# Side-chain changes in a minibinder against a MazG-like protein

The target was the NTP pyrophosphohydrolase MazG-like domain-containing protein from Bacillota.

Target sequence: MDGKTTIKYLQNFIRQKDYHPELLKDYFLKLTEEVGELSRAMRKGLKAPNPQEIKGTVDEELWDVIYYAIAIANLYDIDLEQVIKVKSRMNESRYPSPVVFEENR

Starting binder sequence: SEEERDLAAVLAFLQDNRKARRLREQLFNRMQDQFRQGVSQAEIMRRAEAWIERATSDPIARRALRVLAPIILGLIVPLEEKNRNQ

All structures and binding effects described here were predicted by computation, and none was measured in an experiment.

## Step 1: N83→L

Computed binding went up with N83→L, in binder helix 4. The asparagine had made no lasting contact, whereas leucine rested against P21 in a target loop. Covering the nonpolar proline ring probably extended the hydrophobic interface. This variant became the parent, the best design so far and the basis for further changes.

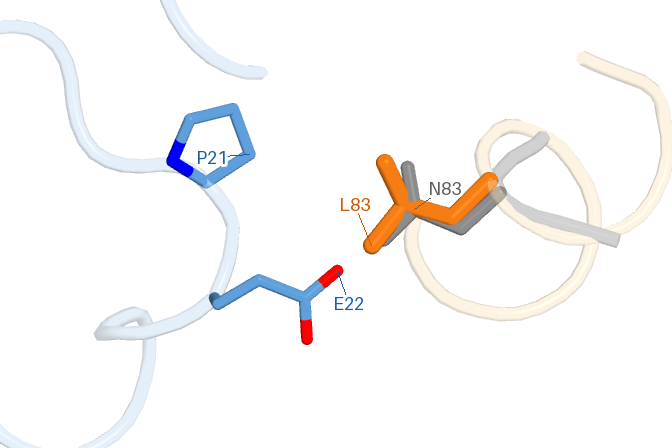
N83→L beside target P21 and E22, with the old side chain gray, the new one orange and target residues blue. Here and below, any dashes link polar atoms that lie close in one sampled model; some don't hold up in repeat predictions, and the text doesn't count them.

## Step 2: N17→K

N17→K, in binder helix 2, lowered computed binding. In this parent the asparagine had no stable partner. Lysine formed a salt bridge with target E37 but also approached the positive charge of target R40, and in that arrangement repulsion may have outweighed attraction. The parent kept N17.

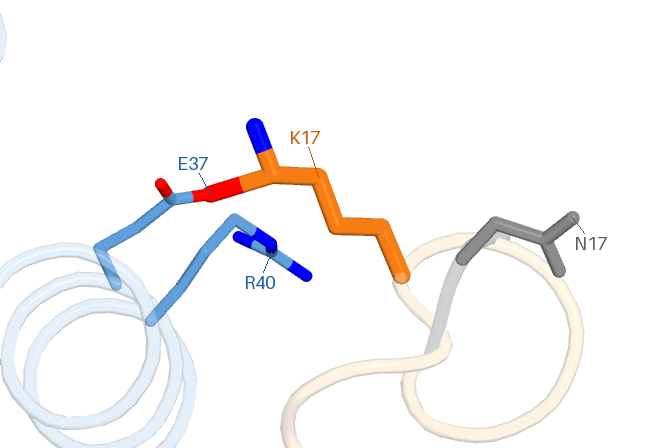
N17→K with target E37 and R40.

## Step 3: I76→F

With I76→F in helix 4, computed binding fell sharply. The isoleucine had only grazed target L24 and Y76, and the variant could not be placed reliably on the target. A bulky ring may not have fitted there, although the old contacts alone did not explain the loss. The change was dropped.

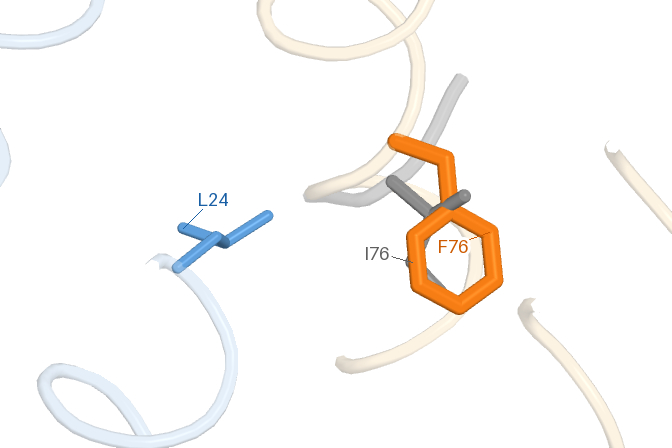
I76→F near target L24, with the variant overlaid on the parent's pose.

## Step 4: Q15→M, R24→A and I76→F

Combining Q15→M, R24→A and I76→F sent computed binding far down. Binder Q15, in helix 1, had lain against target G36, S39 and R40 and hydrogen-bonded to S39, while binder R24 had hydrogen-bonded to target T32. No dependable complex emerged. Since I76→F had been very damaging alone, the other changes could not be judged, and none was kept.

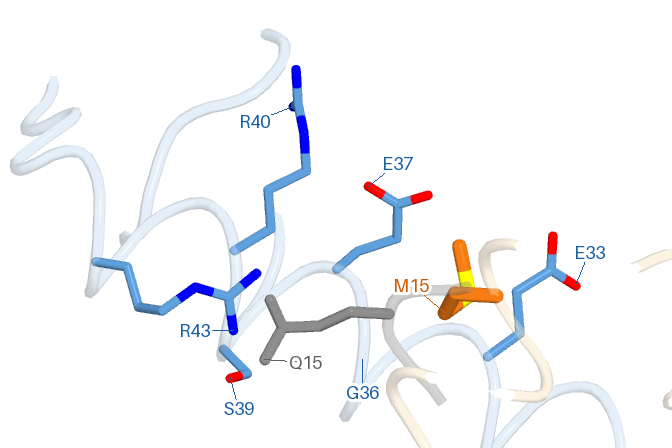
Q15→M amid target E33, G36, E37, S39, R40 and R43.

## Step 5: R24→L

R24→L, in binder helix 2, raised computed binding. Leucine gave up the arginine's hydrogen bond to target T32 but stayed packed against that residue, and binder Q15 lost its packing against target G36. A compact nonpolar side chain may have suited the threonine's methyl group while avoiding the cost of partly burying a charge. The change joined L83 in the parent.

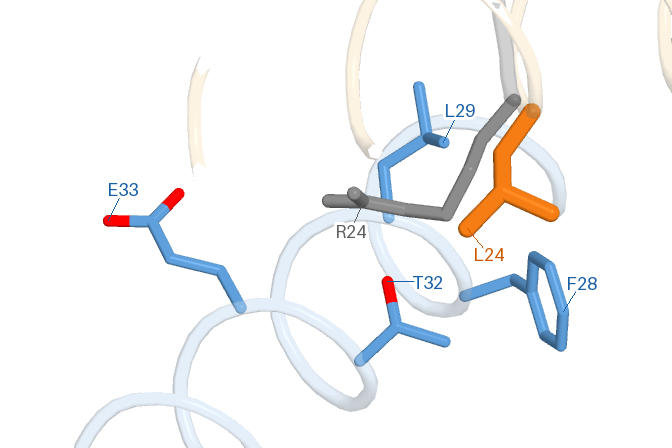
R24→L with target F28, L29, T32 and E33.

## Step 6: F28→I

After F28→I in binder helix 2, computed binding dropped steeply. The phenylalanine had nestled against target L24, K25 and F28, and with isoleucine the bound arrangement became uncertain. A short, branched side chain apparently could not replace the broad ring, despite being hydrophobic. The parent retained phenylalanine.

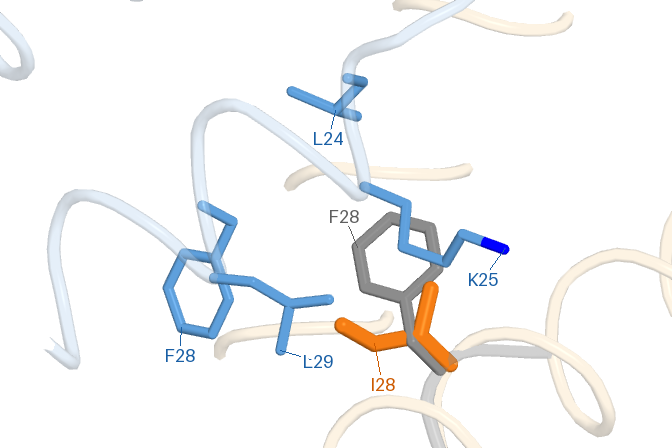
Binder F28→I facing target L24, K25, F28 and L29.

## Step 7: F28→E, L75→T and L83→W

Together, F28→E, L75→T and L83→W greatly reduced computed binding. In the parent, binder F28 and L75 had both touched target F28, binder L75 had also met target Y76, and binder L83 had covered target P21. The variant had no trustworthy docked position and was discarded. Polar groups facing an aromatic surface were a plausible cause, but the individual effects could not be separated.

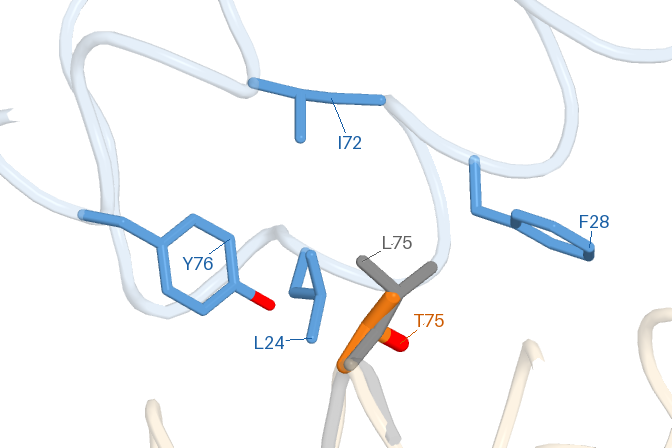
Binder L75→T overlaid on the parent's pose, with target L24, F28, I72 and Y76.

## Step 8: L79→G

Computed binding went down when L79→G removed a side chain from helix 4. Leucine had sat against target L24, L75 and Y76, whereas glycine only brushed L24 and Y76. Lost hydrophobic packing and a more flexible helix probably outweighed a new contact between binder L83 and target E22. L79 stayed.

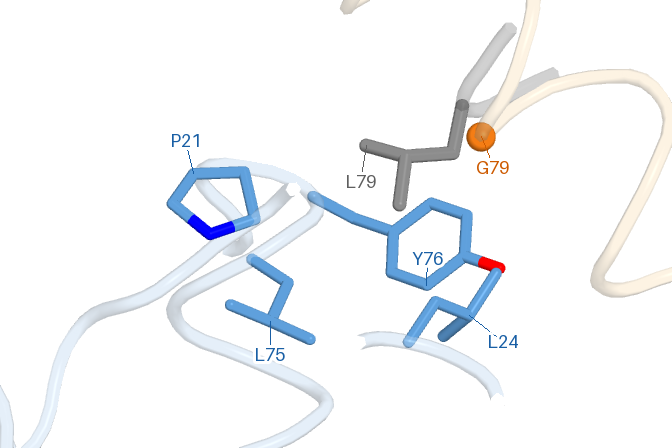
L79→G opposite target P21, L24, L75 and Y76.

## Step 9: N17→K, Q41→K and L79→Q

N17→K, Q41→K and L79→Q jointly produced a large fall in computed binding. Binder position 17 exchanged the hydrogen bond it made to target E37 in this parent for packing and a salt bridge with target E33. Position 41, in helix 3, had no persistent contact either way.

Binder Q79 still reached target L24 but not target L75 or Y76. Binder L83 also left target P21, and binder Q15 lost a backbone hydrogen bond with target R40. The polar glutamine at 79 was a likely contributor, though it was not tested alone. The parent was unchanged.

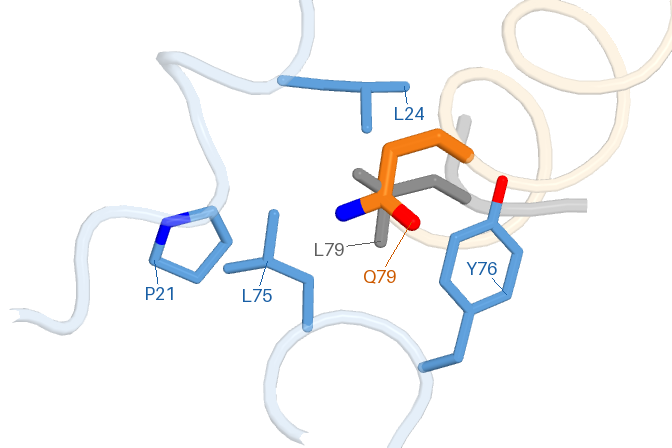
L79→Q with target P21, L24, L75 and Y76.

## Step 10: P78→A

P78→A, in helix 4, cut computed binding severely. Alanine touched target Y76 just as proline had. Binder K82 gained packing against target Y76 and D77, while binder N17 lost its hydrogen bond to target E37. These shifts did not account for so large a drop, and the proline may instead have mattered for the shape of the helix. It was retained.

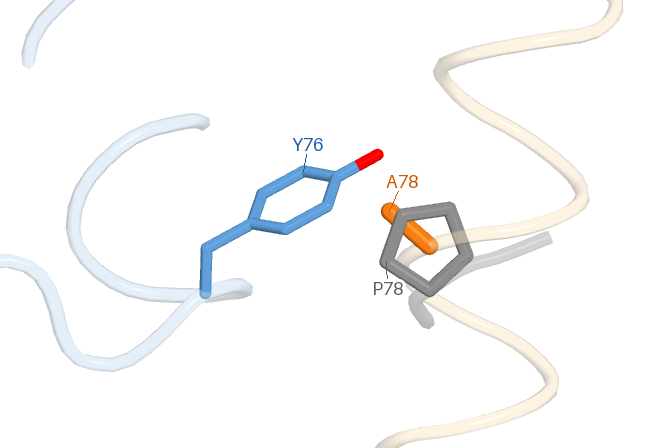
P78→A next to target Y76.

## Step 11: L75→W

Computed binding went far down with L75→W in binder helix 4. Leucine had fitted against target F28 and Y76, with a backbone hydrogen bond to the latter. The tryptophan variant yielded no reliable complex, suggesting that its double ring was too large for the space. It was set aside.

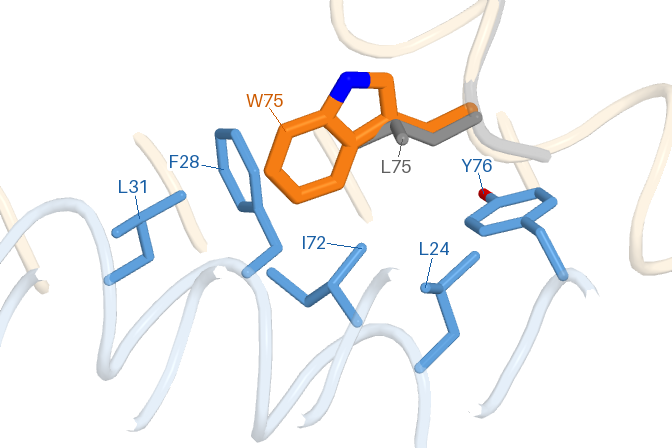
Binder L75→W among target L24, F28, L31, I72 and Y76.

## Step 12: F28→M

The binder change F28→M brought a steep decline in computed binding. No convincing placement remained to compare with the ring's contacts on target L24, K25 and F28. Methionine, though long and nonpolar, presumably lacked the flat, rigid surface needed there. The parent stood.

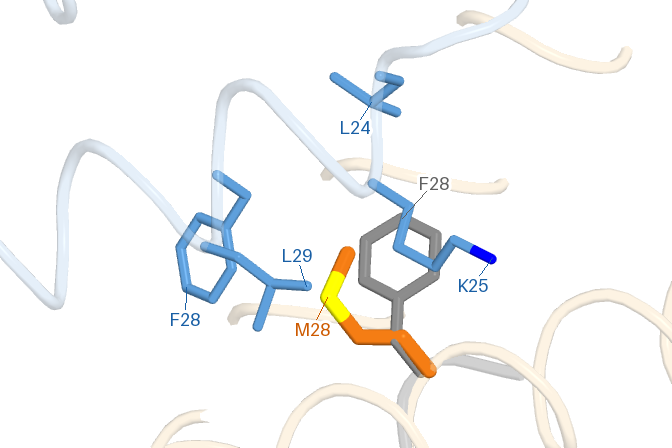
Binder F28→M with target L24, K25, F28 and L29.

## Step 13: E25→T, F28→D and L79→V

With E25→T, F28→D and L79→V, computed binding fell heavily. The changes removed the glutamate that had paired with target K25, replaced the aromatic ring with an acid, and shortened the side chain facing target L24, L75 and Y76. The binder's position on the target became unclear. Any of these changes could have contributed, and none was carried forward.

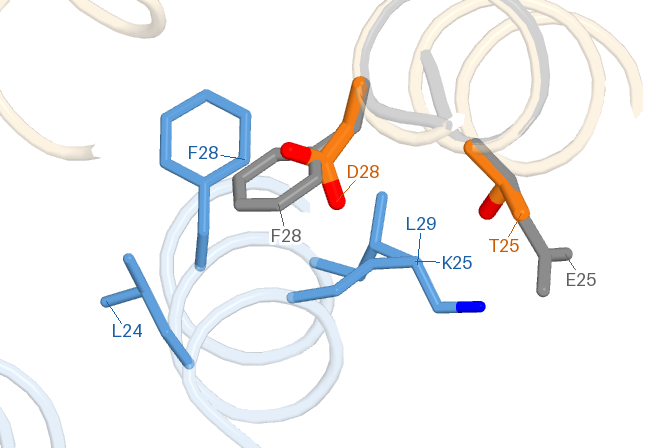
Binder F28→D and E25→T overlaid on the parent's pose, beside target L24, K25, F28 and L29.

## Step 14: N17→K, E49→D and L68→F

With N17→K, E49→D and L68→F, computed binding rose. In helix 4, binder L68 had lacked a steady contact, but F68 reached target F28 and T32. Binder K17 replaced the asparagine's hydrogen bond to target E37 with salt bridges to target E33 and E37, and packed against E33. Position 49, in helix 3, stayed out of regular contact.

Elsewhere, binder L75 gained contact with target L24, and binder Q15 traded packing against target S39 for a hydrogen bond to the backbone of target G36. Because N17→K alone had lowered computed binding, the new ring was a plausible source of the gain. However, the lysine now had different partners, so no single change could be credited. All three entered the parent.

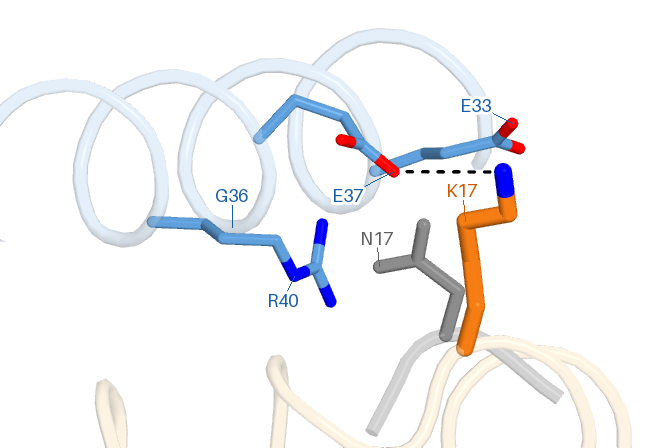
N17→K with target E33, G36, E37 and R40.

## Step 15: E25→R

Reversing a charge in helix 2 through E25→R lowered computed binding. Glutamate had formed a salt bridge with target K25 and lain against target K25 and L29. Arginine kept the L29 contact and paired with target D26, but brought a positive charge near K25, which probably cost more than the new pair supplied. Binder L75 also lost contact with target L24. E25 was kept.

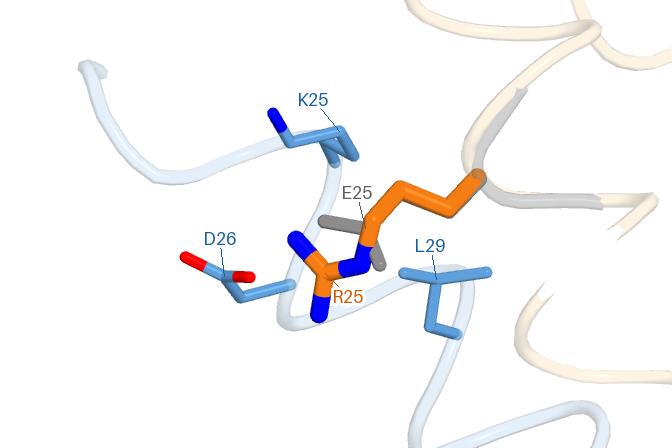
Binder E25→R near target K25, D26 and L29.

## Step 16: L14→Q

Computed binding declined after L14→Q in helix 1. Leucine had covered target T32 and V35, while glutamine touched and hydrogen-bonded to T32 but no longer reached V35. The contacts of binder Q15 and K17 shifted as well. The added polar bond apparently did not repay the lost nonpolar packing, and the parent kept L14.

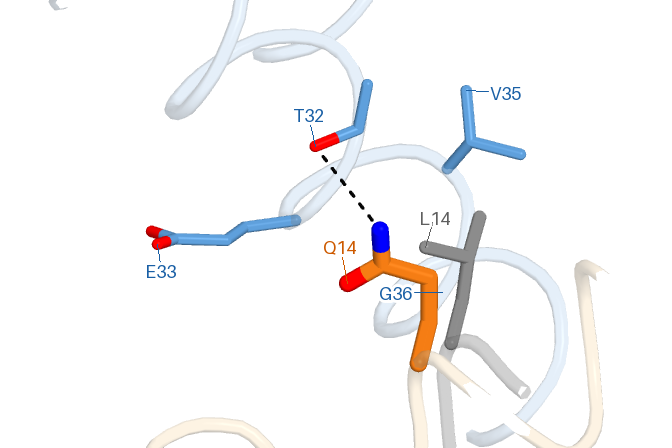
L14→Q beside target T32, E33, V35 and G36.

## Step 17: L75→N

The binder change L75→N drove computed binding sharply down. Leucine had contacted target L24, F28 and Y76, and the variant could not be docked with confidence. Asparagine is not much smaller than leucine, so its polar amide in these hydrophobic surroundings was the likelier problem. The change was rejected.

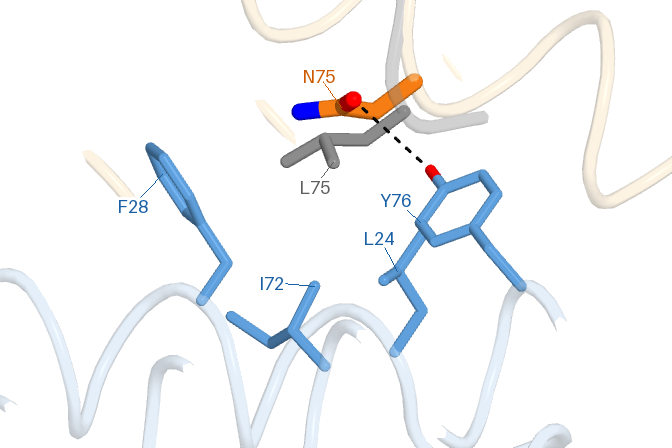
Binder L75→N with target L24, F28, I72 and Y76.

## Step 18: F28→R

F28→R in the binder caused a large drop in computed binding. The ring that had covered target L24, K25 and F28 was gone, and no credible bound structure resulted. Arginine's charge probably suited neither the nonpolar surface nor the nearby lysine. Phenylalanine remained in the parent.

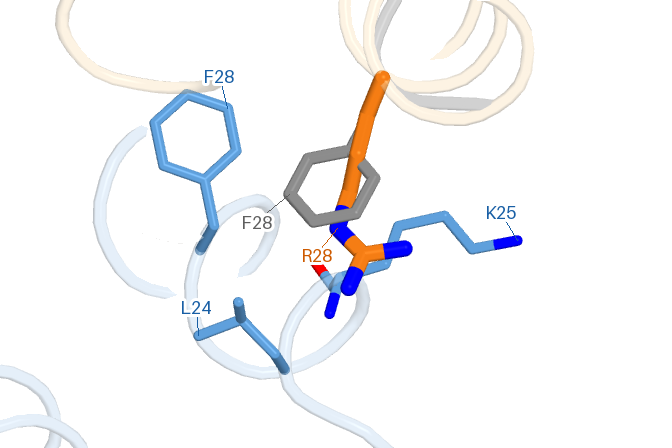
Binder F28→R overlaid on the parent's pose, with target L24, K25 and F28.

## Step 19: F28→W

F28→W in the binder left computed binding essentially level. Tryptophan preserved the contacts with target L24, K25 and F28, although binder L75 no longer touched target L24. It was the only tolerated replacement tried here, which suggested a need for an aromatic ring. Offering no clear gain, it was not adopted.

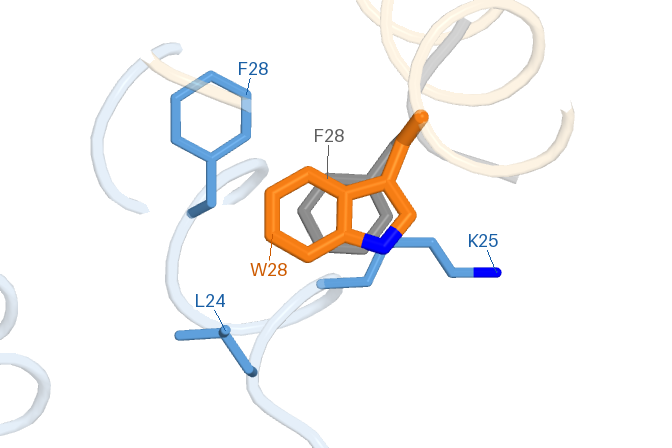
Binder F28→W against target L24, K25 and F28.

## The design with N17→K, R24→L, E49→D, L68→F and N83→L

The best design was the parent formed in step 14. Its computed binding was far above that of the starting binder, and its interface was predicted with confidence.

Final binder sequence: SEEERDLAAVLAFLQDKRKARRLLEQLFNRMQDQFRQGVSQAEIMRRADAWIERATSDPIARRALRVFAPIILGLIVPLEEKLRNQ

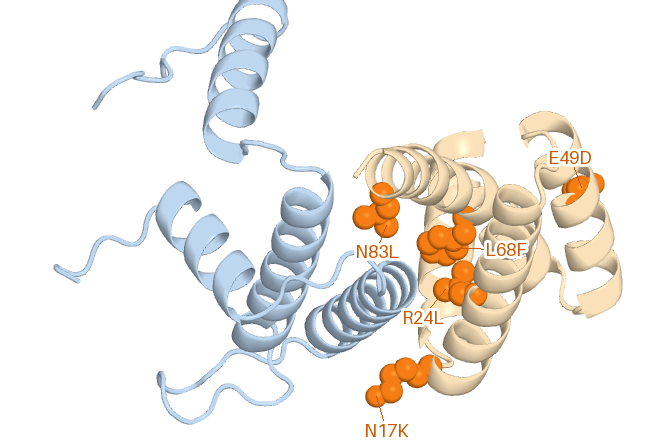
The whole final complex, with the target pale blue, the binder pale orange and side chains that differ from the start as orange spheres.

## What the predictions favored

The predictions favored close hydrophobic coverage of target L24, F28 and Y76. On the binder, this meant an aromatic ring at position 28, leucines at 75 and 79, and proline at 78. Binder leucines at 14 and 24 extended the nonpolar surface over target T32, and leucine at 83 reached target P21. Binder F68 fitted this pattern but was tested only in combination.

Around that core, the best design matched the target's charges. Binder E25 paired with target K25, binder K17 and R21 with target E33, K17 also with target E37, and binder K82 with target D77. Of these, only E25 had its value supported by a single change, and lysine at 17 was unfavorable when introduced alone.

The changes to avoid in the binder were nonaromatic residues at 28, polar or oversized ones at 75, phenylalanine at 76 and alanine at 78, all of which carried large predicted losses. Removing the side chain at 79, placing a polar amide at 14 or setting a positive charge beside target K25 also lowered computed binding.